The target is a type II toxin-antitoxin system RelE/ParE family toxin from Haliscomenobacteraceae: MPTRHILITPAAQAGLTQARDYLNERRDGLGDEFINDFLDVVNPLLSFPDLYPPVRGKIRRGIVNRFRYIFTYIVQDDAIVIARVIHGRTNTEYY

The starting binder is a nanobody (VHH): QVQLQESGGGLVQAGGSLRLSCAASGQTSSIGLMGWFRQAPGKEREFVALILLRSGSTYYADSVQGRFTISRDNAETTVYLQMNSLKPEDTAVYYCAALRRGGIAWGDNYDYWGQGTQVTVSS

Computed backbone of the complex, before any changes:
């Protein structure tokens, strides 16, 4: 049985760092809570790679609900590749 | 339970090439991913390249894309880093790292590390 890795791409790492730094400026430790919530949302993908819905082609999208961030990923033979992490909209116009 | 040994470092002129090797020993069947990192004096350790050992898929830092190639020896748990078109800014200690199956490849979150091999690129 093949076991996959979760691979955080350089682009996704940049998005995670930006989100963490932004949230930590709002409140000490908040960015660290976001990182923990992100890990909680992506870890199930090791067992359930198709857990979150597709949005285009092979690209799937998950949500870090408390912080309203989204991430995109693709499923490969031995990796779940997290491609982007971006914050969601803060205004109803974009929901 | 896994030991990593780098070799192939040295002094080379700008524009030149160098090939690093990393041999894994011990409980190597548990390793699913291997990679290279580097650390220049006074800087943080940075990602260079990685390879997924089952599929052979590779990923590179932007700064080395097109110049460096990571590869593997399927018969042994050994990875290589072919470094072409070397620049003085590639000067660093290069570290081999390995991640057990099911791990998260995020930053330098790797289970095993080698001792490092010095690469010096002179102008």
């Amino acid at each position: 049985m093949p076991t996959r890795h979760i691979l955080i791409t350089p682009a996704a790492q940049a998005g995670l760092t930006q989100a963490r730094d932004y949230l930590n400026e709002r409140r000490d430790g908040l960015g660290d809570e976001f990182i923990n919530d992100f890990l909680d949302v992506v870890n199930p993908l090791l067992s359930f790679p198709d857990l979150y819905p597709p949005v285009r082609g092979k690209i799937r999208r998950g949500i870090v609900n408390r912080f309203r961030y989204i991430f995109t990923y693709i499923v490969q033979d031995d990796a779940i590749v997290i491609a982007r992490v971006i914050h969601g909209r803060t205004n109803t116009e974009y929901y | 339970q896994v030991q990593l040994q780098e070799s192939g470092g040295g002094l080379v002129q700008a524009g030149g090439s160098l090939r690093l090797s990393c041999a894994a020993s011990g409980q190597t069947s548990s390793i699913g991913l291997m990679g290279w990192f580097r650390q220049a004096p006074g800087k943080e350790r940075e990602f260079v390249a990685l390879i997924l050992l089952r599929s052979g898929s590779t990923y590179y830092a932007d700064s080395v894309q097109g110049r460096f190639t990571i590869s593997r020896d399927n018969a042994e748990t050994t990875v290589y880093l072919q470094m072409n078109s070397l620049k003085p800014e590639d000067t660093a200690v290069y570290y081999c790292a390995a991640l057990r199956r099911g791990g998260i490849a995020w930053g330098d979150n790797y289970d095993y590390w080698g001792q490092g091999t010095q690469v010096t690129v002179s102008s």

The site centres on target strand H5–I8. The binder's CDR3 pairs with this strand and sets W106 among target I8, L16, I35 and L39. Binder L33 and L99 rest against target H5, while CDR2 covers target L7 and Q76–A79. Numbering is sequential along each chain, with no antibody scheme.

All structures and effects on binding here are computational predictions, not measurements. Each mutant is compared with the parent, the best design up to that point.

## L99F

L99F, in CDR3, makes a far poorer predicted binder. The parent's leucine lies against target H5, and the mutant cannot be placed reliably. A rigid phenyl ring may be too bulky for that space.

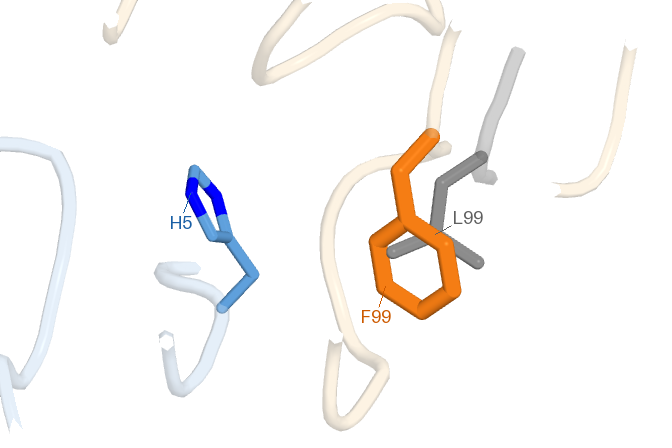
L99F beside target H5, with the old side chain gray, the new one orange and the target blue. Here and below, any dashes link polar atoms that lie close in one sampled model; the text follows the consensus of the predictions, so the two can differ.

## R54K

With R54K in CDR2, the design ranks lower. Arginine lies along target D77 and D78 and hydrogen-bonds to the D77 backbone. The mutant's binding mode is uncertain, but lysine keeps the charge, so arginine's reach or broader hydrogen-bonding group may matter.

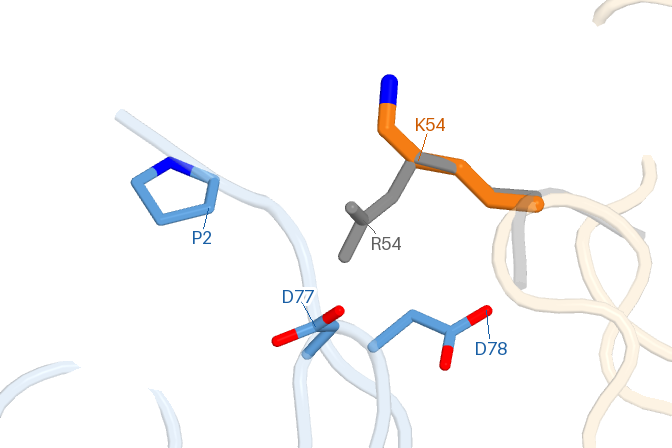
R54K with target P2, D77 and D78.

## G107E

The CDR3 mutant G107E ranks lower. Glycine only grazes target Q13, whereas glutamate forms a salt bridge with target R20. Binder G102 gains a backbone bond to target R4, but hydrogen bonds from binder R54 to target D77 and binder G103 to target H5 disappear, perhaps outweighing the gains.

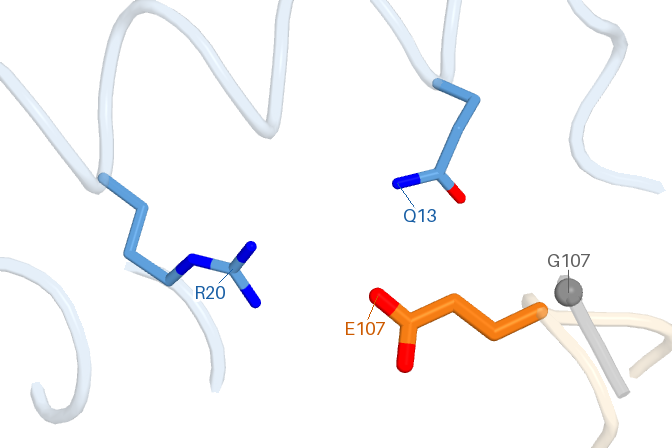
G107E near target Q13 and R20.

## G103L

G103L gives a poorer predicted binder. This CDR3 glycine bonds to target H5 through its backbone, and the mutant has no dependable placement. The loop may need glycine's small size or flexibility here.

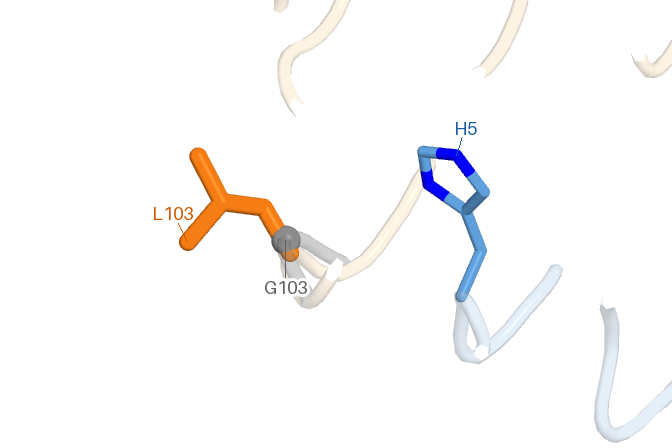
G103L next to target H5.

## R101V and G107E

Together, R101V and G107E in CDR3 rank higher, and this mutant becomes the parent. Arginine contacts only target T3, while valine lies against P2, T3 and R4. The glutamate now hydrogen-bonds to target Q13. Binder G102 pairs with the target R4 backbone and binder I104 reaches target I8, though binder G103 loses its bond to target H5.

Since G107E alone ranks lower, R101V makes the difference, at least alongside E107. Compact valine probably fits better than a long cation beside the target's positively charged R4.

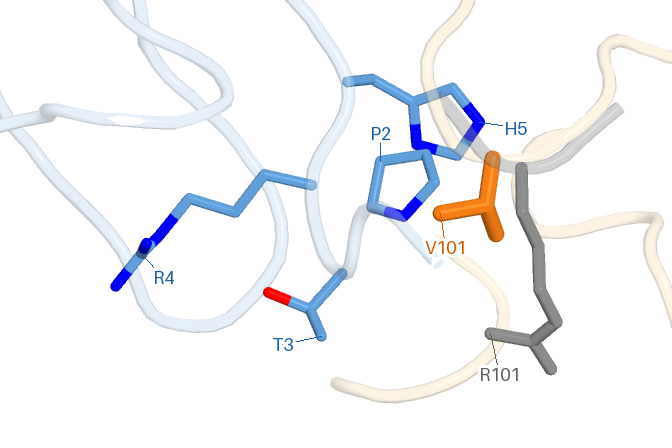
R101V with target P2, T3, R4 and H5.

## R54Y and Y59E

The CDR2 pair R54Y and Y59E ranks far lower. Y54 touches target D77 and D78 but lacks the bond that arginine makes to the target T3 backbone in this parent. E59 stays on target L7 but loses the hydrogen bond to Q76. Removing a positive charge and adding a negative one may suit this acidic region badly, though the two effects cannot be separated.

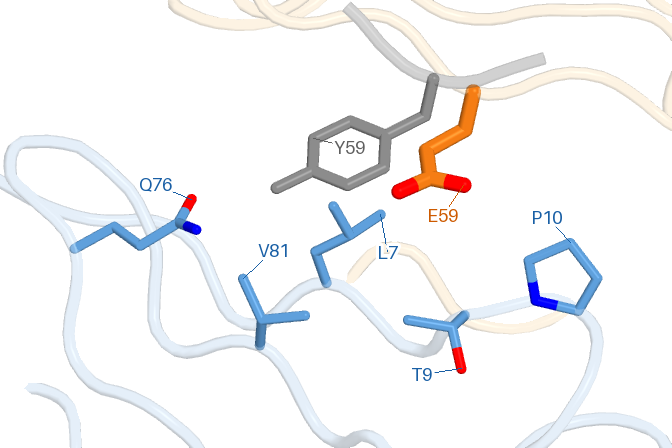
Y59E among target L7, T9, P10, Q76 and V81.

## L50K and W106Y

Combining L50K with W106Y leaves the ranking about level, so the parent stays. In CDR2, lysine only skims target L7 and I8, giving up leucine's nonpolar packing on L7. In CDR3, tyrosine keeps tryptophan's contacts with target I8, L16 and I35 and trades F38 for L39. The mutations could be neutral or could offset each other.

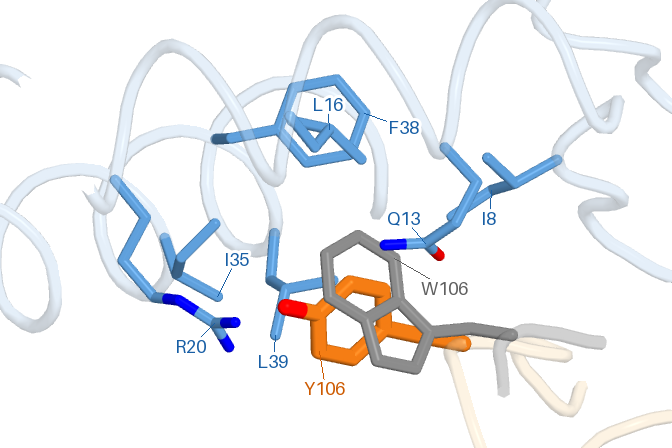
W106Y with target I8, Q13, L16, R20, I35, F38 and L39.

## G32Y and W106N

G32Y with W106N is a far poorer predicted binder, and no trustworthy complex emerges. Small, polar asparagine seems ill suited to the nonpolar target patch that tryptophan covers. Tyrosine might also crowd CDR1, where glycine just brushes target H5.

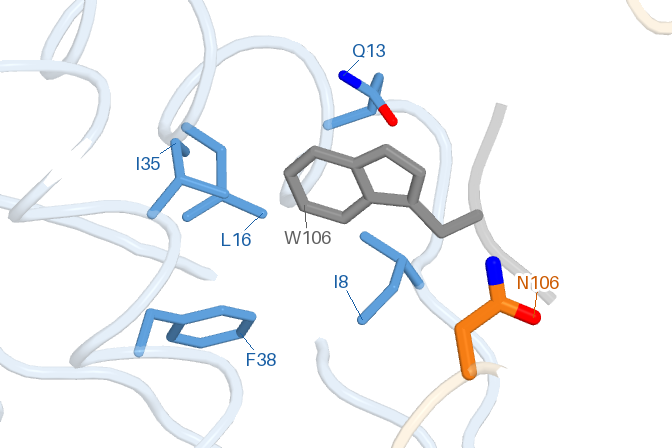
W106N laid onto the parent's pose, with target I8, Q13, L16, I35 and F38.

## L99P and G103S

The mutant carrying L99P and G103S ranks far lower. Local contacts do not explain this: proline still meets target H5, and serine keeps the parent's backbone pairing with target I6. Binder S55 and Y59 lose side-chain hydrogen bonds to target D78 and Q76, so a stiffer CDR3 may shift the wider interface.

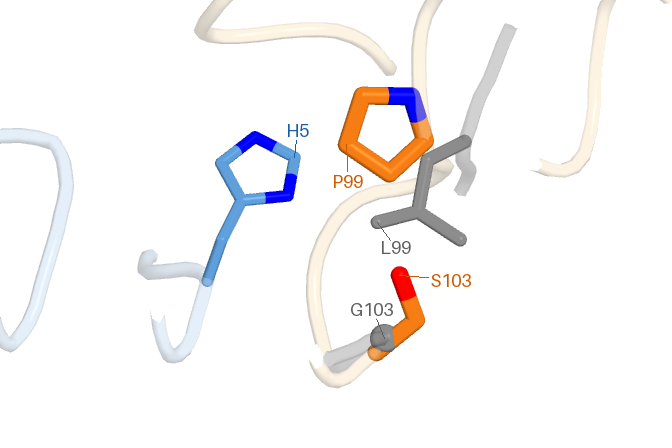
G103S and L99P around target H5.

## V101H and G102Q

Introducing V101H and G102Q yields a far poorer predicted binder. In the parent, valine rests on target P2–R4 and glycine pairs with the R4 backbone. The mutant's position is unresolved, but either larger side chain could obstruct this close approach.

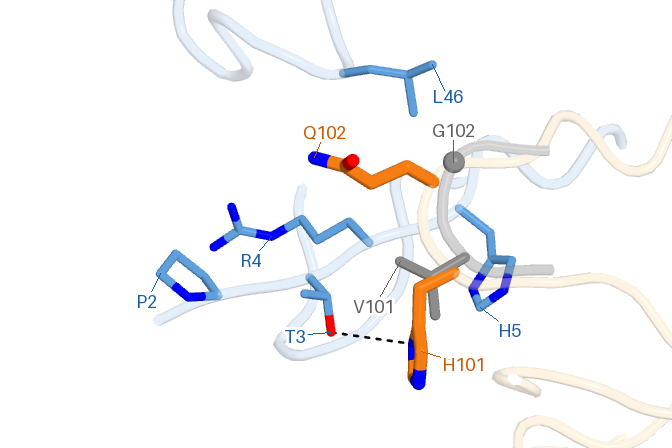
V101H and G102Q with target P2, T3, R4, H5 and L46.

## I104Q

I104Q in CDR3 ranks lower. Isoleucine touches both I6 and I8 of the target, whereas glutamine keeps only I6, and binder Y59 loses its bond to target Q76. A polar amide is probably a worse match for these aliphatic neighbours.

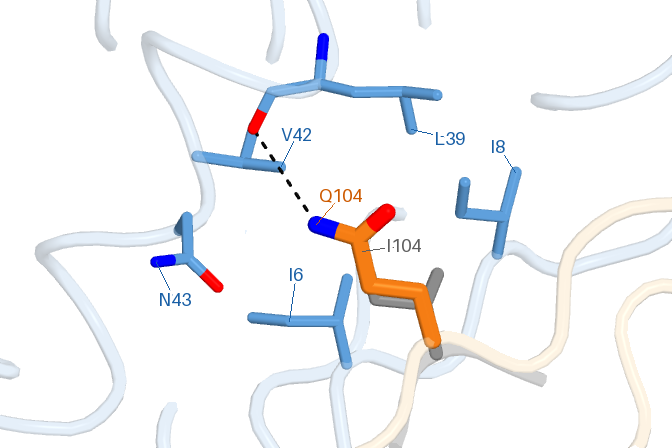
I104Q among target I6, I8, L39, V42 and N43.

## R54K and W106L

R54K plus W106L ranks far lower. Lysine stays against target D78 but drops the bond to T3. Leucine touches target I8 and L39, losing L16, I35 and F38, which suggests it is too small to span the patch. R54K is already unfavorable in the starting design, so both may contribute.

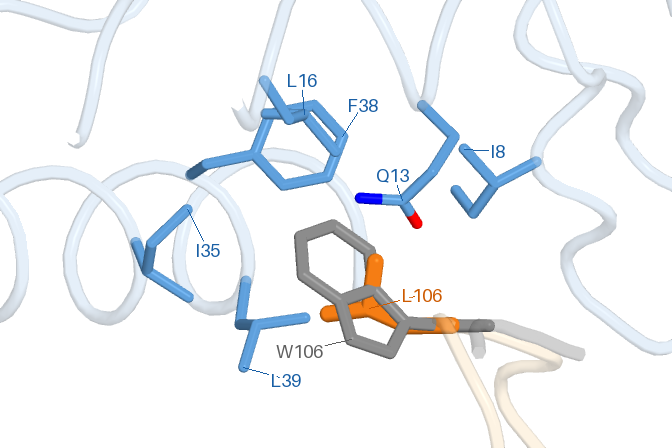
W106L with target I8, Q13, L16, I35, F38 and L39.

## L33S

In CDR1, L33S produces a far poorer predicted binder. Serine keeps contact with target H5 and even adds a hydrogen bond to it. However, target I8 loses its contact with binder I104 and its backbone bond with binder A105, and binder Y59 no longer bonds to target Q76. Leucine's bulk may brace the neighbouring loops.

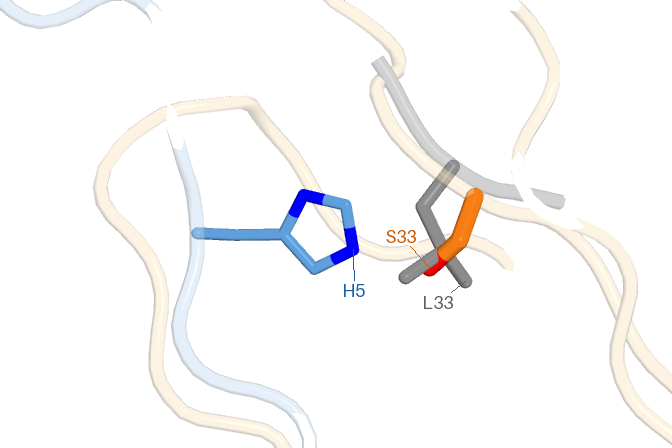
L33S beside target H5.

## G32S and A105Y

With G32S and A105Y, the design ranks far lower and has no clear binding mode. G32 makes only glancing contact with target H5, but A105 pairs with the backbone of target I6 and I8 and touches L7. Tyrosine could pry that pairing apart, although G32S may share the blame.

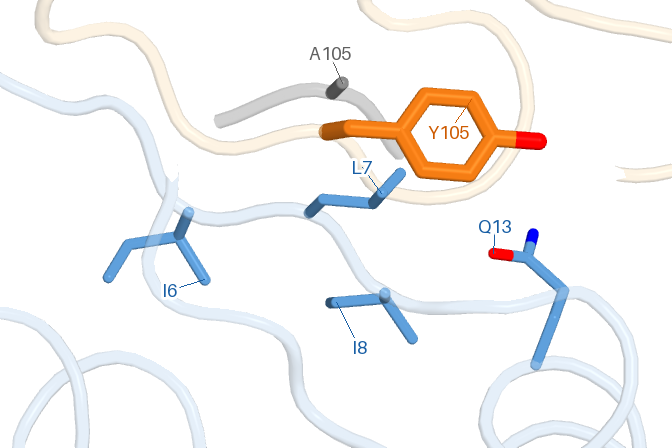
A105Y with target I6, L7, I8 and Q13.

## S55H

S55H is a far poorer predicted binder. This CDR2 serine holds target D78 through both backbone and side-chain hydrogen bonds. The mutant's contacts are uncertain, but an imidazole probably cannot reproduce that short-range geometry.

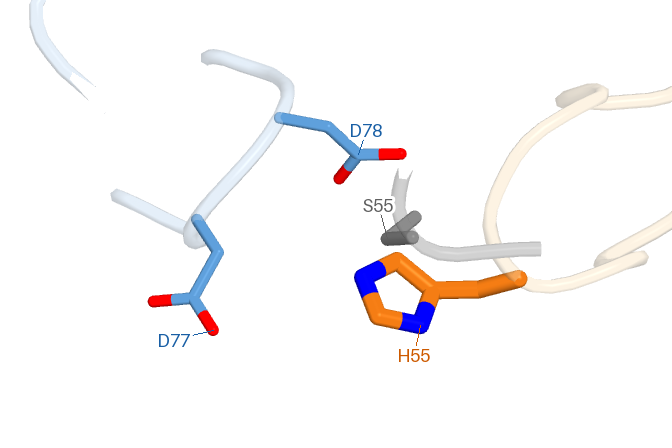
S55H near target D77 and D78.

## L99N

The L99N mutant ranks far lower and has no reliable docked structure. Asparagine is near leucine in size but polar. Taken with the phenylalanine and proline mutants, this suggests that both shape and nonpolar character count beside target H5.

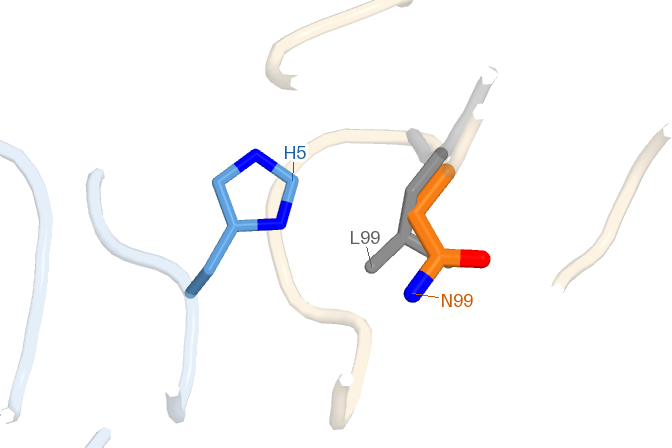
L99N next to target H5.

## W106Y

On its own, W106Y makes a better predicted binder and is kept. Tyrosine holds target I8, L16 and I35 and exchanges F38 for L39, while binder L52 gains target L7. Binder I104 loses target I8, and binder A105 loses its target L7 contact and I8 backbone bond, so contacts only partly explain the gain. The smaller aromatic ring may seat more comfortably. The level result with L50K added implies that lysine cancels this benefit.

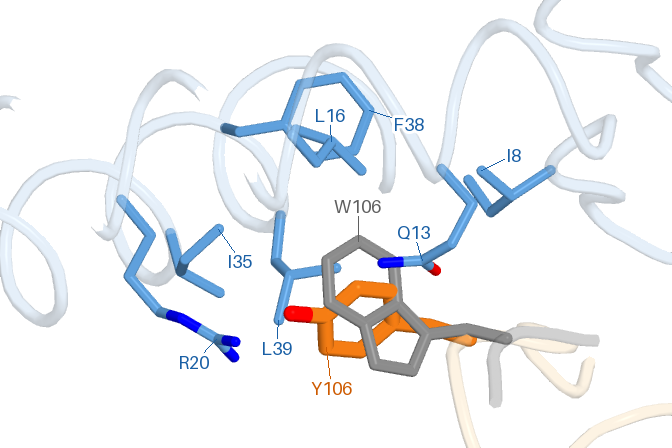
W106Y among target I8, Q13, L16, R20, I35, F38 and L39.

## The resulting design

The best design carries R101V, W106Y and G107E: QVQLQESGGGLVQAGGSLRLSCAASGQTSSIGLMGWFRQAPGKEREFVALILLRSGSTYYADSVQGRFTISRDNAETTVYLQMNSLKPEDTAVYYCAALRVGGIAYEDNYDYWGQGTQVTVSS

It ranks far higher than the start, and its predicted interface is moderately confident.

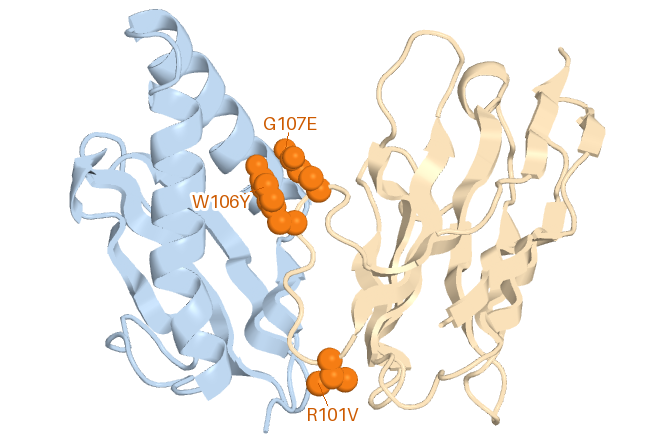
The whole final complex, with the target pale blue, the binder pale orange and the side chains from R101V, W106Y and G107E as orange spheres.

## What the target favors

The predictions favor a CDR3 that runs along the target's N-terminal segment, with binder G102, G103 and A105 pairing backbone to backbone with target R4 and I6. These positions appear best kept small. Around them, the preferred binder side chains are compact V101 near target P2 and T3, aliphatic I104 on target I6, and an aromatic at 106, tyrosine ahead of tryptophan, on target I8, L16, I35 and L39.

Leucines are favored at binder 33 and 99 against target H5, and at binder 50 against target L7. Binder R54, S55 and Y59 supply hydrogen bonds to target Q76–D78. Binder E107 ends up in a salt bridge with target R20, but has no demonstrated benefit of its own.

The predictions argue against adding bulk where the chains approach closely and against polar replacements for the nonpolar contacts, even when they bring a new hydrogen bond.